# Designing a Helical Minibinder Against a Helix-Turn-Helix Regulator

The target is a helix-turn-helix transcriptional regulator from Actinomycetota.

Target sequence: MNTRVVYEVRRGGDMGAAVAAARRDRGLTQAELAEQLGIDRGYLAAIETGRTNRLIEHLLRALRRLGADVTVTWPAAPSAGASRVDR

Starting binder sequence: MEELKIDVDKVKTPEDFEKYAEELAKIIKETAKKDKASALRVMLVGSHFGAKIEEEGSPEKIKKRAEEFVEAYNLLRKGDKKGAQRVTSR

The predicted pose of the binder on its target:
């Protein structure tokens, strides 16, 4: 079984931190990851600094209420993996 | 991925947009069962527009951002992530 990194996302700032950690472990630039995720590079840069907003905070609360545990996981080994929402 | 029904004419404050977080959470949870990457993209696009809406100073600009979110979301429903990226980059 490959070692996987698991980053729990409880608050909006955790999402950006998890994305930044996964990106660095994968050797990707912000531009490359933004393209793979389909989002604005400037926004990706902003969330990696820990910025959050009321929508994402509410969304995480709603997901938790629905019984979803939000984690970002990626393989620590050579497998390429994207960030994901578990459950 | 389900259609998200937003009445953009009623989105005048950040709180108005925040109300859709409940419906988005349901969509994200269901989408993640089939395609976790798509669920992540929807989550991040929603977060992007949540941040943009908090930065705007007028109801007219907030409505415009809500319209852009709907456009980006529907592009993601079609699998057009590059199209969605272009909308988020405006």

Every structure and every binding verdict below is computed; none has been measured at the bench.

## Lys26 to Arg with Thr88 to Ser

The first template is the starting binder, and this round makes two mutations in it: Lys26 to Arg in helix 1 and Thr88 to Ser in helix 4. Predicted affinity rises, so both changes are carried into the template.

Position 26 lies at the rim. Lys26 only grazes the target's Leu66, and Arg26 does the same. At position 88, the Thr side chain hydrogen-bonds to the backbone of the target's Asp40, in a loop; Ser88 keeps the hydroxyl but makes only light contact there. Elsewhere, the binder's Arg41 gains a hydrogen bond to the backbone of target Leu37, while Leu40 and Leu44 of the binder lose their packing on that same leucine. These contacts don't explain the gain, and the round can't say which mutation brings it.

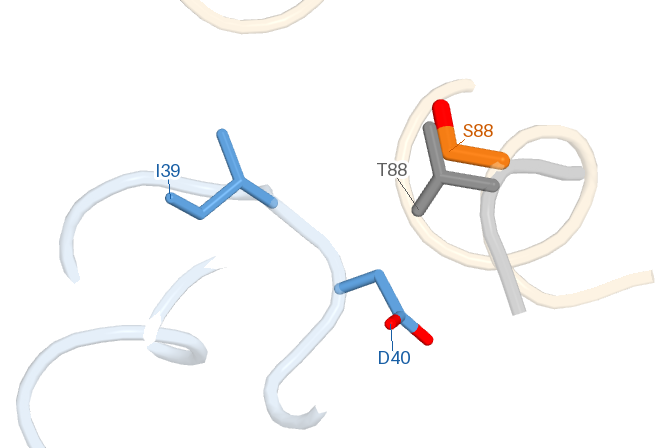
Thr88 to Ser in close-up, with the old side chain in gray, the new one in orange and the target's Ile39 and Asp40 in blue. These views use one predicted model apiece and draw its polar contacts as dashes; the text goes by what most predictions agree on, which may be fewer bonds.

## Ala84 to Val

This round changes Ala84, in helix 4 of the binder, to Val. The predicted effect is close to nil, and the template stays as it was.

Ala84 has no lasting contact with the target. Val84 is larger and greasier, but it only brushes the target's Gly38. A likely reason for the flat result is that glycine, having no side chain, offers the added methyl groups little to pack against. Position 84 seems to sit at the edge of the interface, where a modest increase in size neither helps nor hurts.

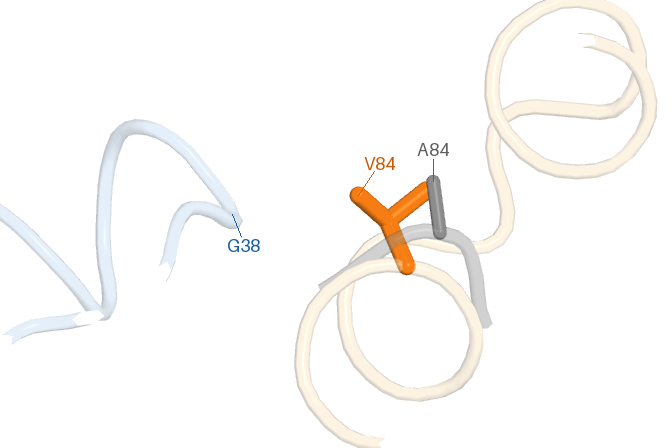
Ala84 to Val, shown beside the target's Gly38.

## Glu22 to Ser with Leu24 to Met

Two helix 1 residues change together here: Glu22 to Ser and Leu24 to Met. The pair scores level with the template, which is kept unchanged.

Glu22 looks important on paper. It forms a salt bridge with the target's Arg65 and a hydrogen bond with His58. Ser22 has no charge and only lightly touches His58 and Ala62, so both interactions go. Leu24 packs on the target's Leu59, whereas Met24 packs on Leu55, exchanging one greasy contact for another. Perhaps the salt bridge is worth little here, or perhaps Met24 makes up for its loss; the paired mutations leave both readings open. The general lesson is that a salt bridge seen in a model isn't always one the prediction depends on.

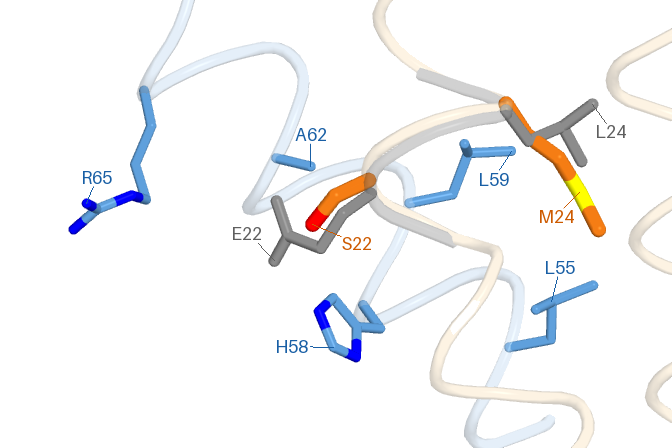
Glu22 to Ser and Leu24 to Met, with the target's Leu55, His58, Leu59, Ala62 and Arg65.

## His48 to Gln

The mutation is His48 to Gln, in helix 2 of the binder. By the score, the Gln version is superior to the template and replaces it.

His48 packs against the target's Asp40 and Tyr43. Gln48 still packs on Tyr43, adds Ile39, and its side chain hydrogen-bonds to the backbone of Asp40. Around it, the binder's Leu40 and Leu44 pack on target Leu37 again, and Ala51 comes to rest on Tyr43. The likely advantage is that Gln is polar but uncharged, with enough length to rest against greasy neighbors and still hydrogen-bond to the loop.

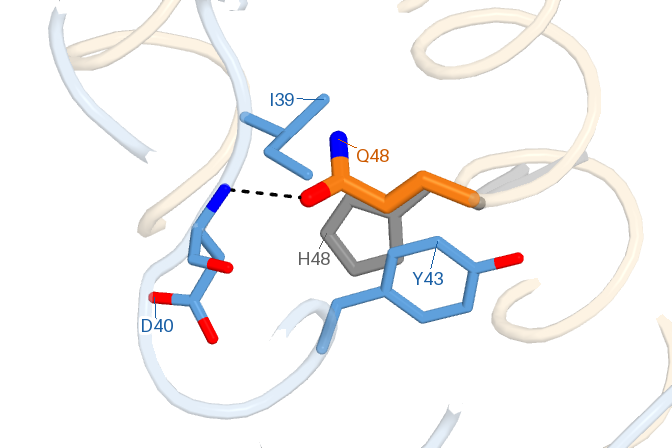
His48 to Gln, with the target's Ile39, Asp40 and Tyr43.

## Lys36 to Pro

Here Lys36, in helix 2 of the binder, becomes Pro. Predicted affinity neither rises nor falls to any meaningful degree, and Lys36 stays in the template.

Lys36 makes only slight contact with Asp86 and Arg87, near the target's C-terminal end. Pro36 trades these for an equally slight touch on Val85. With so little contact on either side of the change, a flat result is unsurprising. The swap also removes a positive charge, and the prediction registers no clear cost.

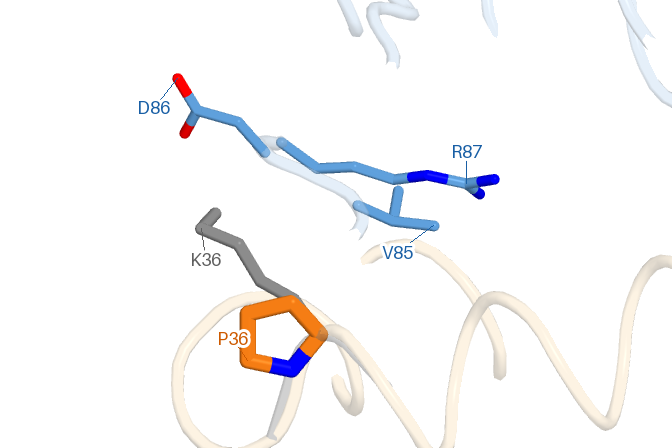
Lys36 to Pro, with the target's Val85, Asp86 and Arg87.

## Glu15 to Asp with Ala84 to Asp

This round places Asp at two positions, replacing Glu15 in helix 1 and Ala84 in helix 4. The predicted effect is strongly negative, and neither mutation is kept.

Glu15 packs on the target's Arg54 and forms a salt bridge with it. Asp15 has the same charge on a shorter side chain; it keeps the salt bridge but loses the packing. Asp84 finds no lasting contact at all. Farther off, the binder's Phe17 loses its packing on target Leu55, and Met43 loses Ile56. The shorter acid may hold Arg54 less well, but the contacts don't account for so large a drop, and the two mutations can't be separated. Val at position 84 is harmless, though that says nothing about a charged residue there.

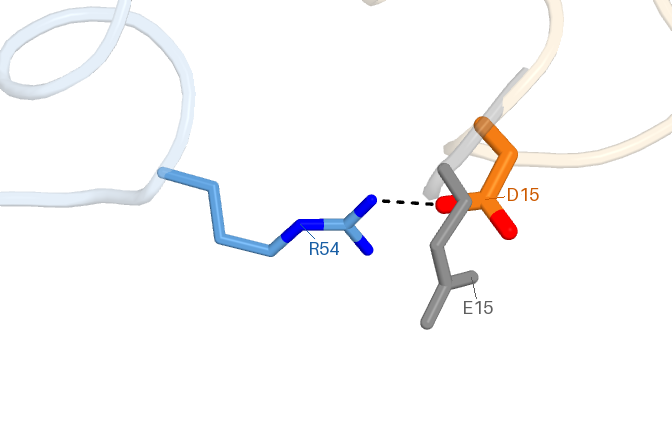
Glu15 to Asp, with the target's Arg54.

## Ala21 to Ser

Ala21, in helix 1 of the binder, is changed to Ser. The result is a near tie with the template, which keeps its Ala.

Ala21 packs on the target's His58 and Leu59. Ser21 holds on to His58 but no longer packs on Leu59, while the binder's Leu24 gains packing on that leucine. Some contacts are lost elsewhere, including the hydrogen bond from Glu22 to His58. Ser is nearly as small as Ala, which may be why the site accepts it. Its added hydroxyl forms no hydrogen bond with the target, so there is no visible source of gain either.

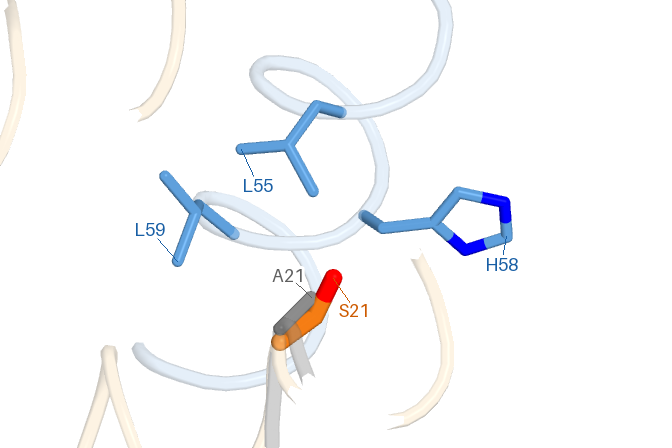
Ala21 to Ser, with the target's Leu55, His58 and Leu59.

## Glu18 to Trp

The mutation replaces Glu18, in the middle of the helix 1 contact surface, with Trp. Predicted affinity falls, and the template keeps Glu18.

Glu18 forms salt bridges with two target arginines, Arg54 and Arg61, and also hydrogen-bonds to His58. Trp18 is far larger and packs on Arg54, Leu55 and His58, so it isn't short of contact. What it lacks is a negative charge to pair with the arginines, and that is the likeliest reason for the fall. More surface touched doesn't guarantee a better predicted binder.

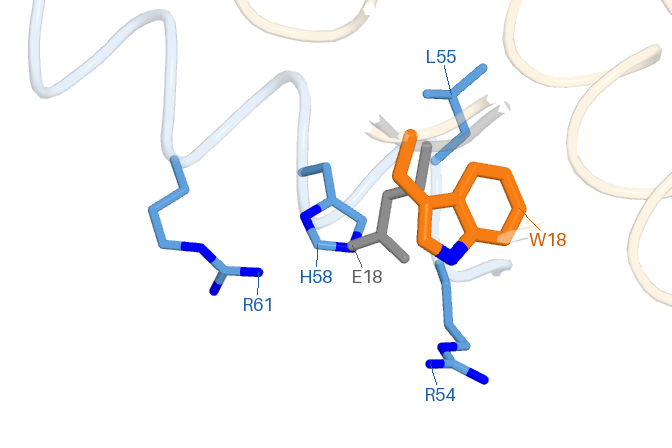
Glu18 to Trp, with the target's Arg54, Leu55, His58 and Arg61.

## Leu44 to Ile with Lys81 to Tyr

This round combines Leu44 to Ile in helix 2 with Lys81 to Tyr in helix 4. The double mutant is inferior to the template by the score, and both changes are dropped.

Leu44 packs on the target's Met15 and Leu37. Ile44 keeps Met15 but turns from Leu37 to Ile39 and Ile47. Lys81 packs on the target's Gln36, while Tyr81 only skims Glu35, Gln36 and Gly38. In addition, Ile28 of the binder loses its packing on target Leu59. Ile is as greasy as Leu but differently shaped, so a poorer fit at position 44 is possible; the weaker contact at position 81 is an equally fair suspect.

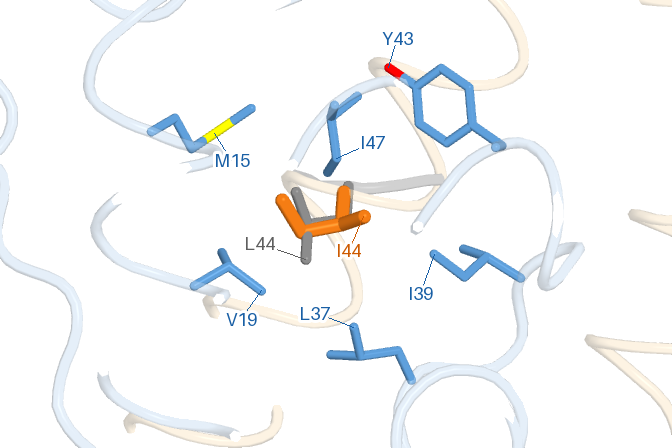
Leu44 to Ile, with the target's Met15, Val19, Leu37, Ile39, Tyr43 and Ile47.

## Met43 to Gly

Met43, in helix 2 of the binder, becomes Gly. Predicted affinity falls steeply, and Met43 remains in the template.

Met43 packs on three greasy target residues: Met15, Ile56 and Leu59. Gly43 has no side chain, and only faint contact with Leu59 and Arg84 is left. The probable cause is the loss of a large hydrophobic group from a hydrophobic patch. Gly also tends to loosen helices, which may add to the cost.

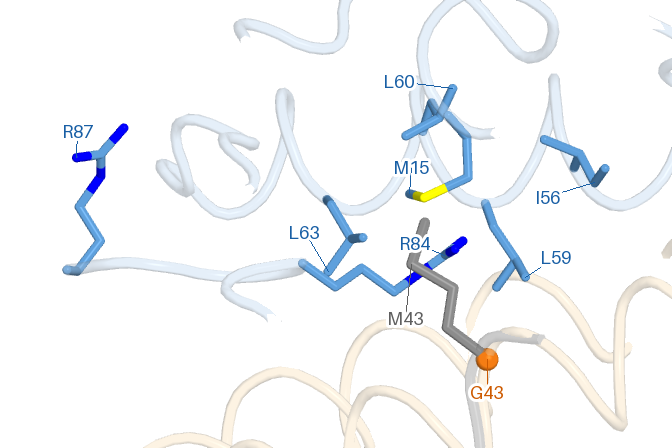
Met43 to Gly, with the target's Met15, Ile56, Leu59, Leu60, Leu63, Arg84 and Arg87.

## Ser88 to Val

Position 88 in helix 4 returns, this time as Ser88 to Val. The mutant is far inferior by the score, and the template keeps Ser88.

In the current template, the Ser88 side chain hydrogen-bonds to the backbone of the target's Gly38 and packs on Ile39. Val88 packs on Ile39 and Asp40 but can't form a side-chain hydrogen bond. The lost hydroxyl is a reasonable explanation, since Val is close in size and shape to the Thr found in the starting binder. Beside a polar loop, grease is a poor substitute for a hydrogen-bonding group.

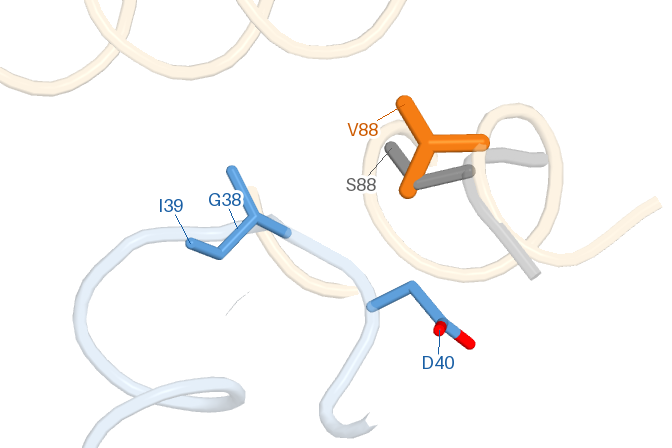
Ser88 to Val, with the target's Gly38, Ile39 and Asp40.

## Ile28 to Ser

Ile28, in helix 1 of the binder, is replaced by Ser. The predicted effect is negative, and Ile28 stays.

Ile28 packs on the target's Leu59. Ser28 is small and polar and has no lasting contact with the target. Met43 of the binder also loses its packing on target Met15 and Ile56, although Leu40 picks up Val72 and Trp74. The simplest inference is that Leu59 needs a greasy partner, which Ser can't provide.

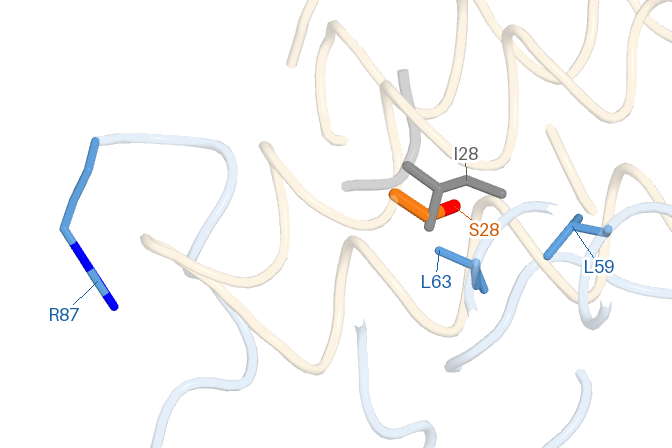
Ile28 to Ser, with the target's Leu59, Leu63 and Arg87.

## Lys36 to Pro with Met43 to Phe

Two helix 2 mutations are made together: Lys36 to Pro, seen before on its own, and Met43 to Phe. Predicted affinity rises, and both enter the template.

Phe43 keeps the contacts of Met43 with the target's Met15, Ile56 and Leu59 and extends them to Leu60 and Leu63. Pro36 now packs on Arg84. The binder's Ser47 and Ala51 lose contacts with target Asn53, so the gain isn't free. Since Lys36 to Pro alone leaves the score flat, Phe43 is the likelier source of the improvement, probably because its large, greasy ring covers more of the hydrophobic patch. Phe43 without Pro36 isn't tested, so a joint effect remains possible.

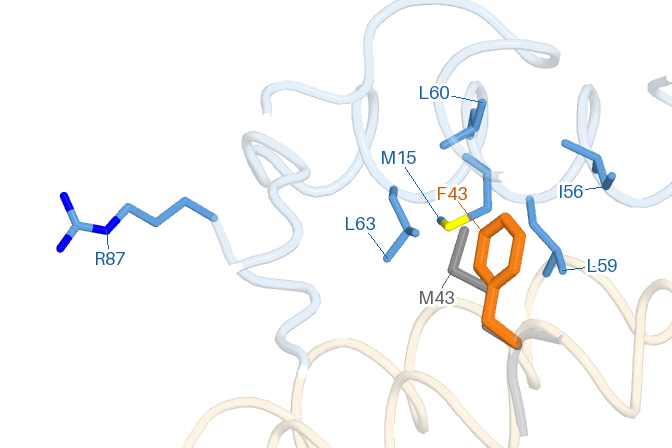
Met43 to Phe, with the target's Met15, Ile56, Leu59, Leu60, Leu63 and Arg87.

## Leu40 to Val with Gly50 to Ile

This pair, also in helix 2, is Leu40 to Val and Gly50 to Ile. The prediction turns sharply against it, and the template is unchanged.

Leu40 packs on the target's Leu37 and Val85. The shorter Val40 barely reaches Leu37 and Arg87. Gly50 has only a light touch on Leu55, while Ile50 packs on Asn53, Arg54 and Leu55. One position thus loses contact as the other gains it. The lost packing at position 40 may be the cause, but this round alone can't clear Ile50.

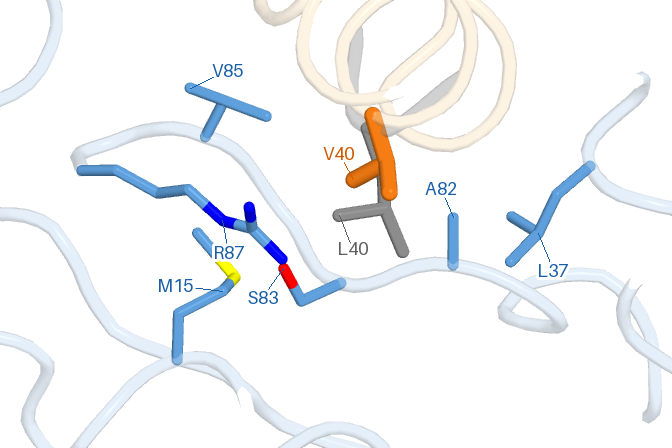
Leu40 to Val, with the target's Met15, Leu37, Ala82, Ser83, Val85 and Arg87.

## Gly50 to Phe

Gly50 is mutated again, now alone and to Phe. The score barely moves, and Gly50 stays in the template.

Phe50 packs on the target's Asn53, Arg54 and Leu55, just as Ile50 does. Meanwhile, the binder's Glu54 loses its salt bridge with target Arg54, and Glu18 loses its packing on Leu55. New packing and lost charge pairing may cancel out. The result shows that a bulky residue can be tolerated at position 50, which shifts some suspicion for the previous round toward Val40. It doesn't settle the matter, because Ile and Phe differ in shape.

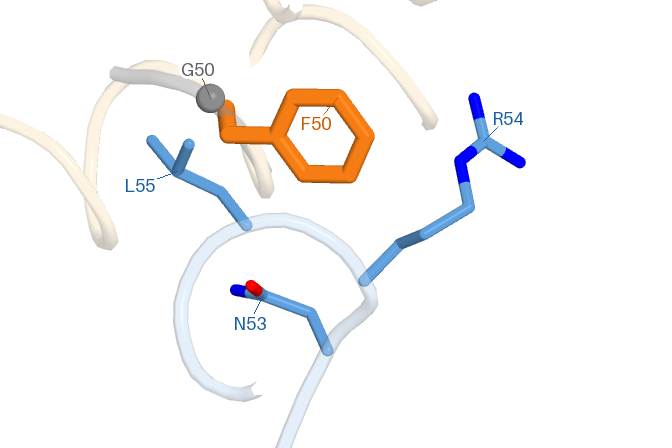
Gly50 to Phe, with the target's Asn53, Arg54 and Leu55.

## Phe43 to His

Phe43, in helix 2 of the binder, is changed to His. Predicted affinity drops heavily, and Phe43 is retained.

Phe43 packs on the target's Met15, Ile56, Leu59, Leu60 and Leu63. His43 keeps only Met15 and Leu59. The binder's Glu54 also loses its salt bridge with target Arg54. His has an aromatic ring too, but a smaller and more polar one, so the likely problem is a polar group set against a greasy surface. Being aromatic isn't enough at this position.

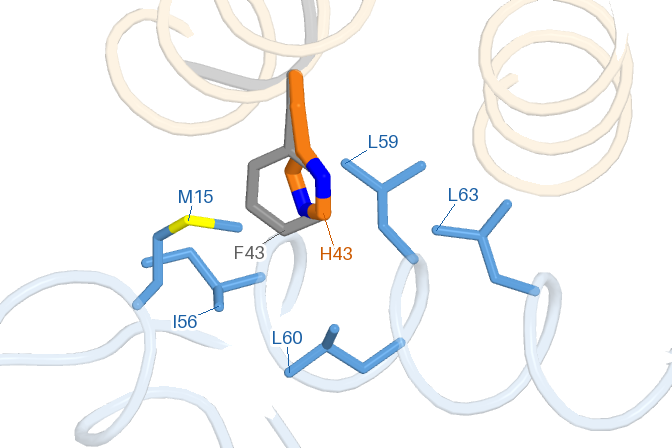
Phe43 to His, with the target's Met15, Ile56, Leu59, Leu60 and Leu63.

## The best design and what this target wants

The best-ranked design is the template from the Lys36 to Pro with Met43 to Phe round. It differs from the starting binder by Arg26, Pro36, Phe43, Gln48 and Ser88, and its predicted affinity is far higher.

Final binder sequence: MEELKIDVDKVKTPEDFEKYAEELARIIKETAKKDPASALRVFLVGSQFGAKIEEEGSPEKIKKRAEEFVEAYNLLRKGDKKGAQRVSSR

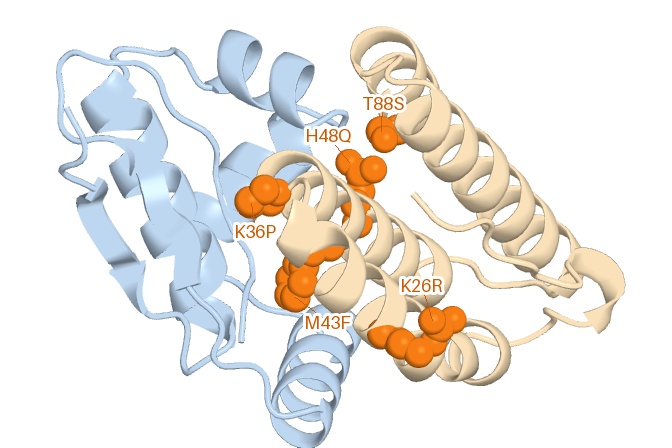
The whole final complex, with the target in pale blue, the binder in pale orange and the side chains that differ from the start as orange spheres.

The predictions favor a greasy center. Binder position 43 faces the target's Met15, Ile56 and Leu59 and wants a large hydrophobic side chain: Phe looks better than Met, while His and Gly do badly. Position 28 wants a greasy residue against Leu59, and Ser is a poor choice. Leu is the safer option at positions 40 and 44, though both alternatives come with a second mutation.

Around that center, charge and hydrogen bonding matter. Glu18 suits the target's Arg54 and Arg61, and even a large aromatic doesn't replace it. Glu15 also faces Arg54 and is best left alone, although the evidence against Asp15 is clouded by Asp84. Near the loop at Gly38 to Asp40, the predictions favor Gln at position 48 and a small hydroxyl residue at position 88. Ser88 may improve on Thr88, but that comparison includes Arg26; Val88 is clearly disfavored.

Other positions are forgiving. Ser21, Val84, Pro36 and Phe50 change little by themselves, and Ser22 with Met24 is neutral as a pair.

What to avoid, then, is polar or missing side chains against the greasy patch, uncharged replacements for Glu18, and purely greasy ones for Ser88. New contacts alone are a weak guide: Trp18 and Phe50 both gain packing, and neither improves the predicted binder.